# An Antibody Fv at the Acidic Loop of a KTSC Domain

An aspartate in a surface loop was the landmark of this site on the KTSC domain-containing protein from Sutterella. It lay just beyond a glutamate-rich helix, and all three heavy-chain binding loops of a designed antibody Fv converged on it. Every structure described here was computed, and every effect on binding came from a prediction model's assessment of the interface, not from measurement.

Target sequence: MKRIPIHRGGITSAGYDRTRRWLDVEFDTKRVLRAENVGSEIADRFLHSSAPHEYWKEEIEDVYTVREISAKESDEEKPAAKKSIDDLKRLFGDL

Starting Fv: VH: EVQLVESGGGLVQPGGSLRLSCAASGFTFSDHAMHWVRQAPGKGLEWVSAITRRSLNTYYADSVKGRFTISRDNSKNTLYLQMNSLRAEDTAVYYCARKLEVGITSSIAFAVWGQGTLVTVSS VL: DIQMTQSPSSLSASVGDRVTITCQASQDISTWLNWYQQKPGKAPKLLIYDTSKLQTGVPSRFSGSGSGTDFTFTISSLQPEDIATYYCQQGDMRPFTFGQGTKVEIK

This is the structural model for those sequences.
Amino acid sequence: MKRIPIHRGGITSAGYDRTRRWLDVEFDTKRVLRAENVGSEIADRFLHSSAPHEYWKEEIEDVYTVREISAKESDEEKPAAKKSIDDLKRLFGDL
Amino acid sequence: EVQLVESGGGLVQPGGSLRLSCAASGFTFSDHAMHWVRQAPGKGLEWVSAITRRSLNTYYADSVKGRFTISRDNSKNTLYLQMNSLRAEDTAVYYCARKLEVGITSSIAFAVWGQGTLVTVSS
Amino acid sequence: DIQMTQSPSSLSASVGDRVTITCQASQDISTWLNWYQQKPGKAPKLLIYDTSKLQTGVPSRFSGSGSGTDFTFTISSLQPEDIATYYCQQGDMRPFTFGQGTKVEIK
Repeated sequence: MKRIPIHRGGITSAGYDRTRRWLDVEFDTKRVLRAENVGSEIADRFLHSSAPHEYWKEEIEDVYTVREISAKESDEEKPAAKKSIDDLKRLFGDL
Repeated sequence: EVQLVESGGGLVQPGGSLRLSCAASGFTFSDHAMHWVRQAPGKGLEWVSAITRRSLNTYYADSVKGRFTISRDNSKNTLYLQMNSLRAEDTAVYYCARKLEVGITSSIAFAVWGQGTLVTVSS
Repeated sequence: DIQMTQSPSSLSASVGDRVTITCQASQDISTWLNWYQQKPGKAPKLLIYDTSKLQTGVPSRFSGSGSGTDFTFTISSLQPEDIATYYCQQGDMRPFTFGQGTKVEIK
């Protein structure tokens, strides 16, 4: 996904992938965090916040799954993976 | 130490209303999102609702959306659940819960629970 | 919604036995699975978070493993105080769903 510059509150950049529902935030420490299953309304509020780091802490990280990703991982775009019954059948067989 | 105490449960007729409270102590309440989780008698657990630290966002299970309202008063260290248009299937022990706080990478796990309060919806 | 299916629904074992409970998610939840213990009349207690990480104060006889859709919870040597119902729960996306529970009894 493409990140836009933020340069505020210790955040260097952030981006949103609407198809995958990923909100990625790059901090000044070079750490990139991904909040998963984020709706576009919440992502837009974050991206337009005057205090984005406080919004992240107060409105996102407590109610969404957050994981750290590598800078390379965040720069490599893939189609959103669809979780489906067919994927589960491949893992568990035909049940 | 860290403690959550629910109250306000009781017997109510279908279509009635109740307001549950959850009093928090031993931690900075305003630094945490809060959740309600319920358990019907003899059944498993069902997540009901969540509210963010400053109440800017609220979330609901489809089964209660439009009937239940989660709220909080950070000055009183108290979480609330207003339950309207109650149905028999809302009969459960209601727990307030706080997410586990470990590092910056985590899923949603519930590390702190109250003792629960019983809501019985029966005619 | 993500359905969580536990197996078995109940089991009996002797003190000292190894106990294994499985949990299957209806879709890929990565490693975002948690395990709880609940004794009658009590609130659930978090034992293991994010598949394999032991909550503070939880005895080391409890462990978890898995990824994707298949997860396993193990008690390496069952103790009398481990009589309880055990629940898995996915913490990946709302609604944060639980398995139906596994009741563990001493034989």

Numbering runs sequentially along each chain and follows no antibody scheme. Antibody residues are labelled heavy or light, and all others belong to the target.

The aspartate, Asp62, met heavy Ala33, heavy Arg53 and heavy Lys99. On one side of it, CDR-H2 covered Glu58 and Glu59 in the helix. On the other, CDR-H3 followed the loop into the strand running from Val66 to Glu68. The light chain reached Thr65 and the nearby Glu36 and Asn37. Each mutant was made from, and compared with, the best design so far, called the reference.

## CDR-H3 and the strand backbone

The first mutation, heavy Leu100Asn, replaced a CDR-H3 leucine that had no lasting contact with the target. The mutant ranked higher than the starting design and became the reference. The asparagine made no lasting contact either, so the contacts did not explain the gain. An effect on the shape of the loop was one possibility.

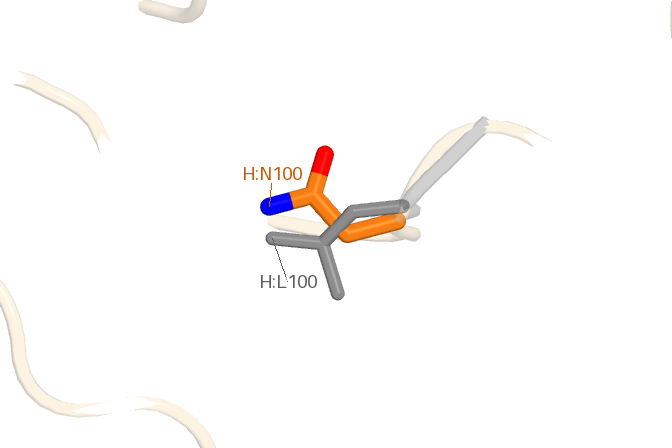
Heavy Leu100Asn is shown with the old side chain in gray and the new in orange, while target residues, blue in other close-ups, are too distant to appear. Throughout, dashed lines are the polar contacts of just the one model drawn; the description keeps to bonds found in a majority of the models.

Heavy Ser106Lys put a long, positive side chain on a residue whose backbone was hydrogen-bonded to that of Val66. Predicted affinity was lower, and the serine stayed. The backbone bond survived, and heavy Lys99 even gained a salt bridge to Asp62, leaving no evident cause among the contacts. Lysine may have been harder to accommodate where the two backbones ran so close.

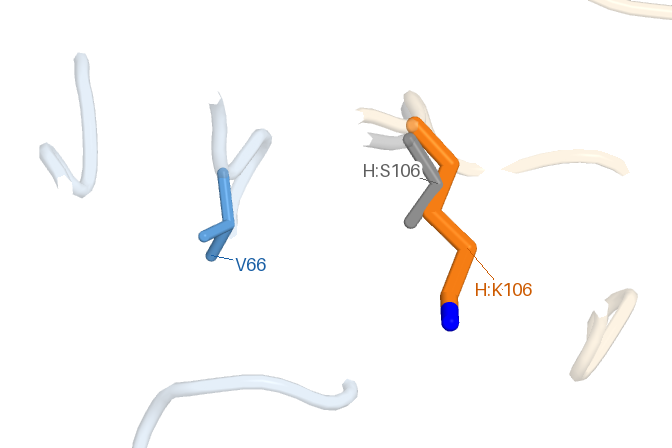
Heavy Ser106Lys is shown beside target Val66.

## The helix and the face of the sheet

In CDR-H2, heavy Leu56Ile moved the branch point of a side chain that rested against Glu59. The ranking was essentially unchanged, and the mutation was not kept. Isoleucine lay against the same glutamate, which suggested that either hydrophobic shape could cover this part of the helix.

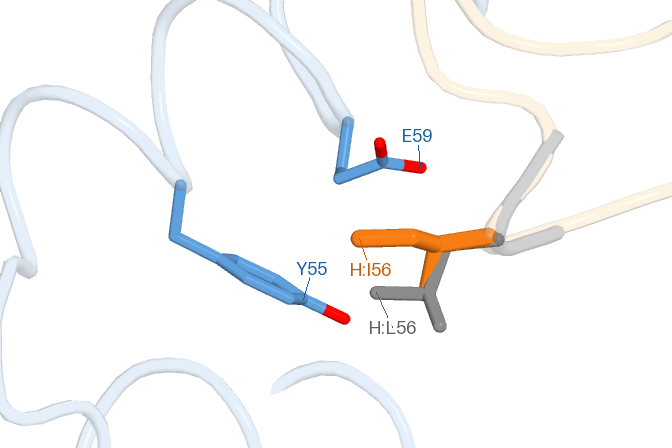
Heavy Leu56Ile appears with target Tyr55 and Glu59.

Heavy Ile104Val shortened a CDR-H3 side chain that touched Arg31, Leu33 and Glu68. This mutant ranked level with the reference and was set aside. Valine reached only Leu33, so the contacts with the charged neighbours had probably contributed little.

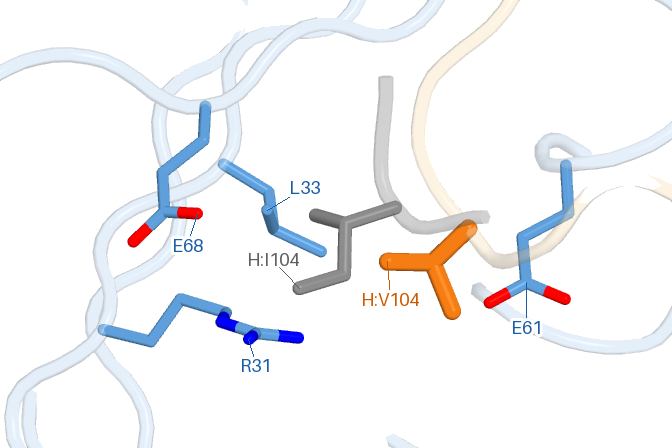
Heavy Ile104Val is drawn among target Arg31, Leu33, Glu61 and Glu68.

The adjacent heavy Thr105 leaned on Arg67 and formed a hydrogen bond to the backbone of Glu68. Heavy Thr105Val exchanged its hydroxyl for a methyl group. Predicted affinity held steady, and threonine was retained. Valine still met Arg67 but lacked the hydrogen bond, while heavy Ile104 shifted from Arg31 and Leu33 toward Glu61 and Val66. This part of the loop appeared to have more than one comparable way of lying on the target.

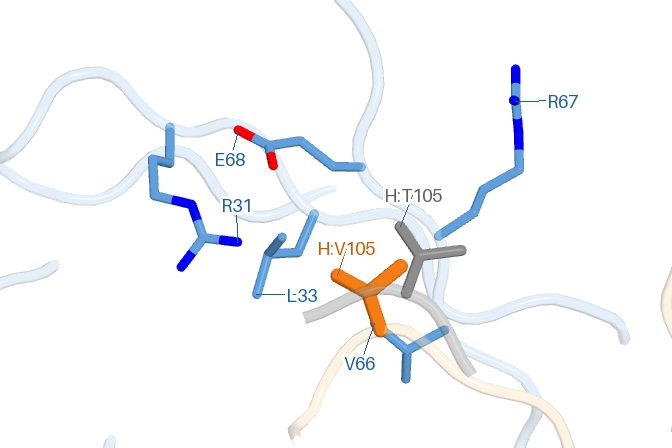
Heavy Thr105Val is shown with target Arg31, Leu33, Val66, Arg67 and Glu68.

## Around Thr65 and Glu36

Heavy Ser107Thr added a methyl group to a serine that only grazed Thr65. The mutant ranked about the same and was not carried forward. Threonine made equally faint contact with Thr65, and heavy Thr105 lost its bond to the Glu68 backbone. That bond again seemed dispensable.

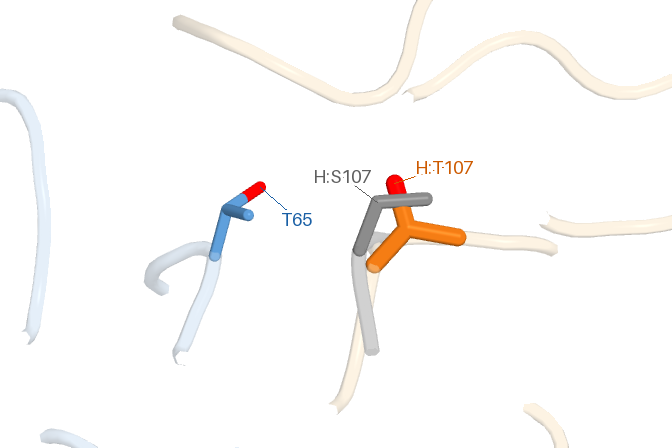
Heavy Ser107Thr appears next to target Thr65.

In CDR-L3, light Asp92Tyr replaced an aspartate whose negative charge sat close to that of Glu36. The aspartate had hydrogen-bonded to Asn37 through its side chain, and to Asn37 and Thr65 through its backbone. Predicted affinity was higher, and this mutant, which also carried heavy Asn100, became the reference.

Tyrosine preserved the backbone bonds and gave up the side-chain bond to Asn37. It lay against Glu36 and Asn37 and formed a hydrogen bond with Glu36. The likely explanation was that a repulsive neighbour of the glutamate had become a complementary one, although this mutant could not separate the removal of the charge from the addition of the ring and its hydroxyl.

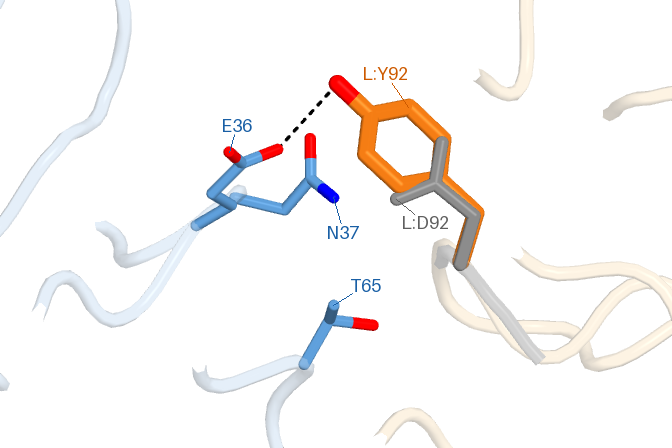
Light Asp92Tyr is shown with target Glu36, Asn37 and Thr65.

## CDR-H2 along the helix

Heavy Asn57Ala removed an amide that was hydrogen-bonded to both Arg45 and Glu59. The mutant ranked lower, so the asparagine remained. Alanine was left with only a backbone hydrogen bond to Glu59. An amide can accept a hydrogen bond from arginine while donating one to glutamate, and the loss of that bridge probably accounted for the decline.

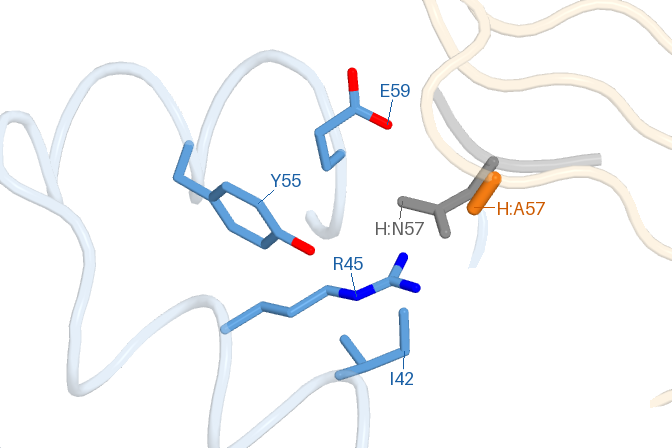
Heavy Asn57Ala is drawn with target Ile42, Arg45, Tyr55 and Glu59.

Heavy Leu56Ile was then made in the reference containing light Tyr92, where the leucine still rested on Glu59. Once more there was no appreciable change in rank, and leucine was kept. Isoleucine maintained the contact with Glu59, consistent with a position indifferent to where the side chain branched.

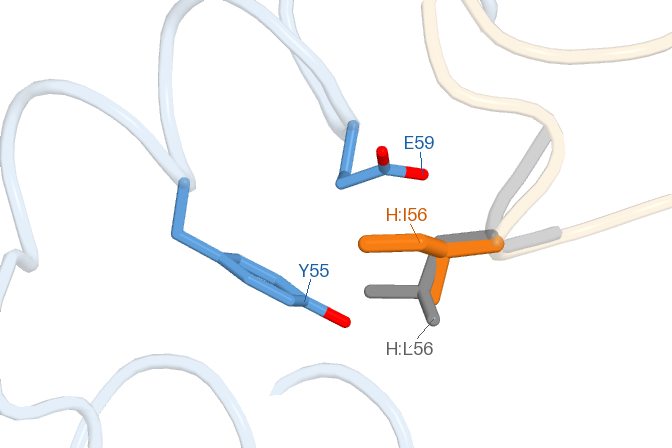
Heavy Leu56Ile is seen beside target Tyr55 and Glu59.

## The loop from Asp62 to Tyr64

In CDR-H1, heavy Asp31Ser took the charge from a residue at the very edge of contact with Asp62. Predicted affinity was much the same, and the reference stood. Serine was just as marginal a neighbour. The original carboxylate was presumably too far from Asp62, or too exposed to solvent, for its removal to relieve much repulsion.

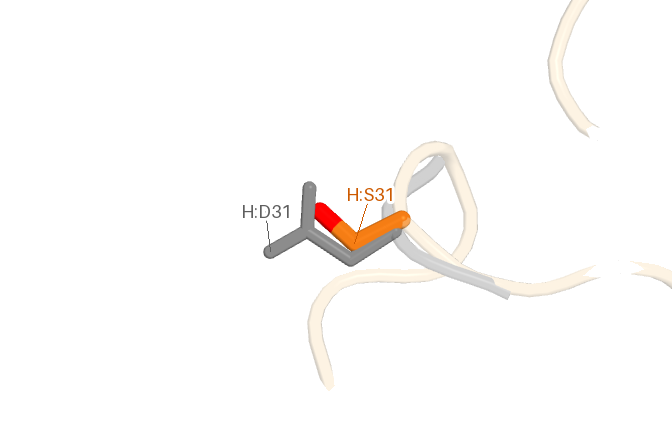
Heavy Asp31Ser is shown with no target residue near enough to be drawn.

Light Arg94Lys altered a CDR-L3 arginine that lay against Tyr64 and formed hydrogen bonds to it and to the backbone of Val63. The two designs ranked alike, and arginine stayed. Lysine kept the bond to the Val63 backbone and settled against that valine, losing the contacts with Tyr64. A long, positive hydrogen-bond donor of either kind appeared to serve.

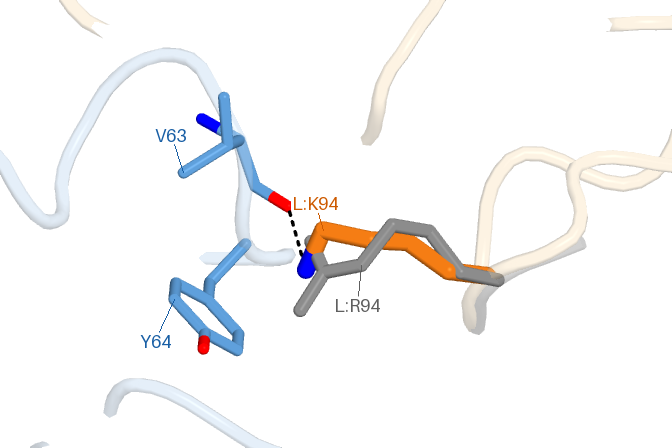
Light Arg94Lys appears with target Val63 and Tyr64.

## CDR-H3 beside Arg67

Heavy Thr105Arg introduced a large, charged residue where threonine touched Arg67 and bonded to the Glu68 backbone. Predicted affinity was lower, and the mutation was dropped. The new arginine still contacted Arg67 but made no bond to Glu68. Since valine had lost the same bond without penalty, the likelier cause was the added bulk or the positive charge next to a target arginine.

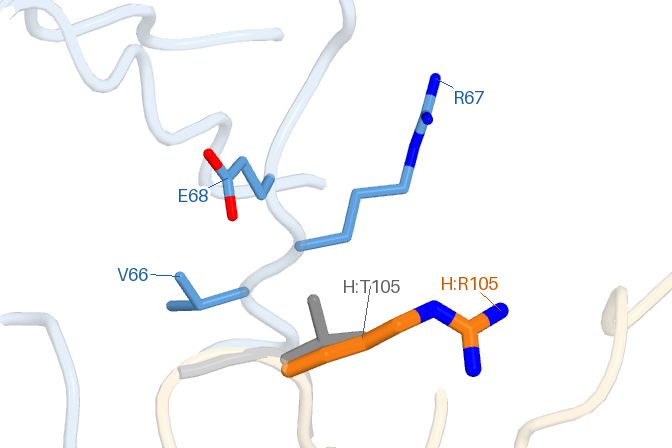
Heavy Thr105Arg is drawn alongside target Val66, Arg67 and Glu68.

Heavy Thr105Ser removed only the methyl group from the same threonine, the partner of Arg67 and Glu68. This mutant ranked on a par with the reference and did not replace it. Serine preserved both the contact and the hydrogen bond. Taken together, the variants suggested that a small, uncharged side chain mattered more here than a hydroxyl.

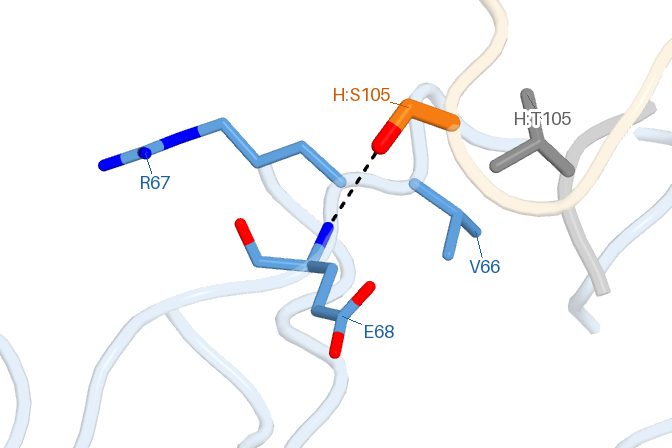
Heavy Thr105Ser is shown with target Val66, Arg67 and Glu68.

## The CDR-L3 backbone

Light Gly91Ser gave a side chain to a glycine whose backbone was hydrogen-bonded to Thr65. The mutant ranked far lower, and glycine was retained. The bond to Thr65 persisted, but the neighbouring light Tyr92 lost both its hydrogen bond and its packing with Glu36, and heavy Thr105 lost its bond to Glu68.

Glycine fits tight spaces and adopts backbone angles that are costly for other residues. Even a small side chain may therefore have displaced CDR-L3 enough to disturb the tyrosine, a cost that the mutated residue's own contacts would not have revealed.

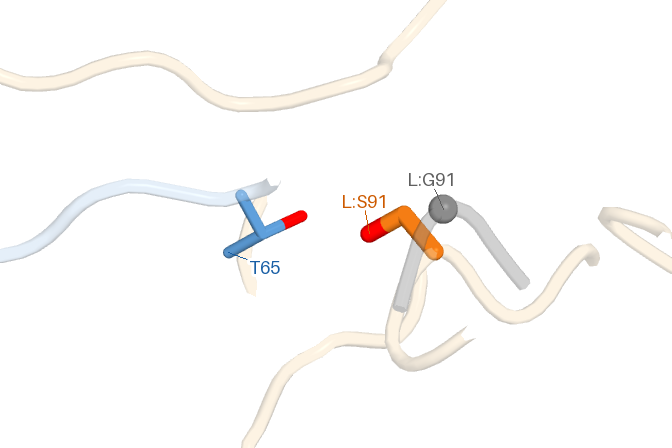
Light Gly91Ser appears beside target Thr65.

## Hydrophobic side chains across the interface

Heavy Leu56Asp placed a carboxylate where leucine had lain against Glu59. It ranked lower than the reference and was discarded. Aspartate still touched Glu59, but now brought like charges together. Because isoleucine had been tolerated, repulsion from the acidic helix was the most plausible cause, perhaps compounded by the loss of hydrophobic cover.

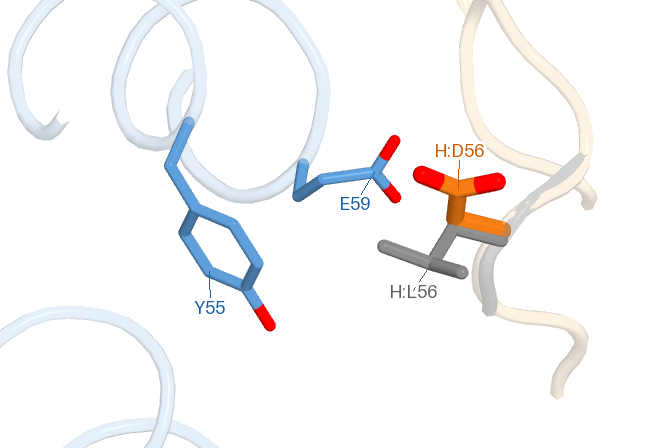
Heavy Leu56Asp is drawn with target Tyr55 and Glu59.

Heavy Ile104Pro put a backbone-constraining ring in place of the isoleucine, which in this reference touched Arg31 and Leu33. Predicted affinity scarcely moved, and isoleucine was kept. Proline only brushed Arg31, Leu33, Glu61 and Val66. Meanwhile heavy Thr105 came to rest against Val66 and Glu68 and lost its hydrogen bond to the latter. As with valine, reduced contact at heavy position 104 seemed to cost little.

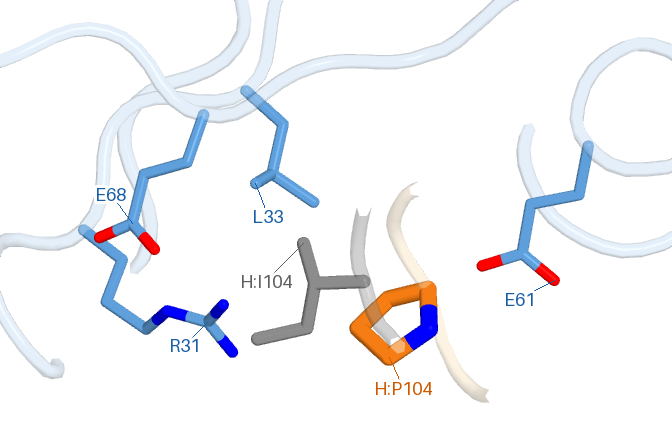
Heavy Ile104Pro is shown among target Arg31, Leu33, Glu61 and Glu68.

In CDR-L1, light Trp32Ala removed an indole ring that lay against Thr65 and Arg67. The result was a lower predicted affinity, and the tryptophan stayed. Alanine had no persistent contact with the target, and light Tyr92 lost its hydrogen bond to Glu36. Heavy Thr105 again traded its hydrogen bond for contact with Val66 and Glu68. The broad ring probably supplied useful surface of its own and may also have helped to position the tyrosine.

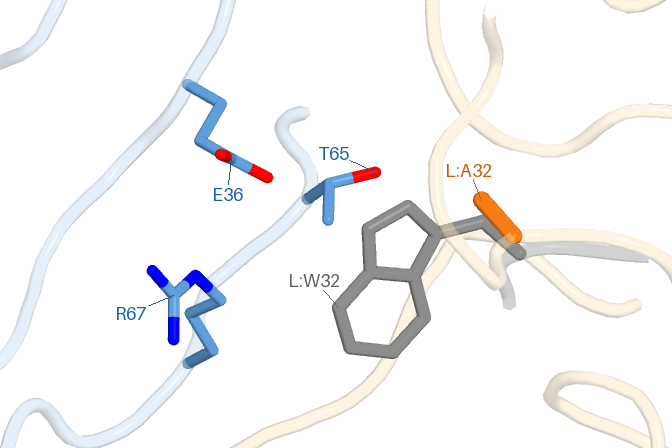
Light Trp32Ala appears with target Glu36, Thr65 and Arg67.

## The interface as a whole

The best design carried heavy Leu100Asn and light Asp92Tyr. It ranked far higher than the starting Fv, and its interface was predicted with moderate confidence.

Final Fv: VH: EVQLVESGGGLVQPGGSLRLSCAASGFTFSDHAMHWVRQAPGKGLEWVSAITRRSLNTYYADSVKGRFTISRDNSKNTLYLQMNSLRAEDTAVYYCARKNEVGITSSIAFAVWGQGTLVTVSS VL: DIQMTQSPSSLSASVGDRVTITCQASQDISTWLNWYQQKPGKAPKLLIYDTSKLQTGVPSRFSGSGSGTDFTFTISSLQPEDIATYYCQQGYMRPFTFGQGTKVEIK

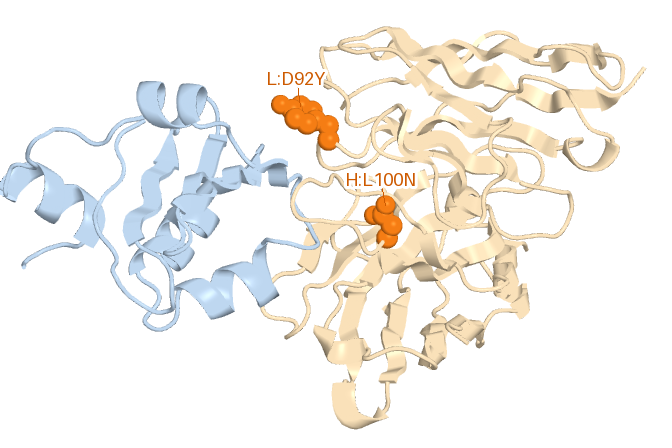
The final complex is shown with the target in pale blue, the Fv in pale orange, and the side chains from heavy Leu100Asn and light Asp92Tyr as orange spheres.

In the light chain, the predictions favored tyrosine over aspartate at position 92 facing Glu36, glycine at 91, and a broad aromatic residue at 32 over Thr65 and Arg67. In the heavy chain, they favored an amide at 57 between Arg45 and Glu59, an aliphatic residue at 56, and small, uncharged residues at 105 and 106 along the strand. Asparagine was preferred to leucine at heavy position 100 for no visible reason. Heavy Arg53 and heavy Arg54 formed salt bridges with the acidic cluster of Glu58, Glu61 and Asp62, but were never mutated, so their contribution remained untested.

Heavy positions 31, 104 and 107 and light position 94 tolerated the substitutions tried without benefiting from them. The features to avoid, by these predictions, were a carboxylate close to Glu36 or Glu59, a long positive side chain beside Val66 and Arg67, the truncation of heavy Asn57 or light Trp32, and even a side chain as small as serine's in place of light Gly91.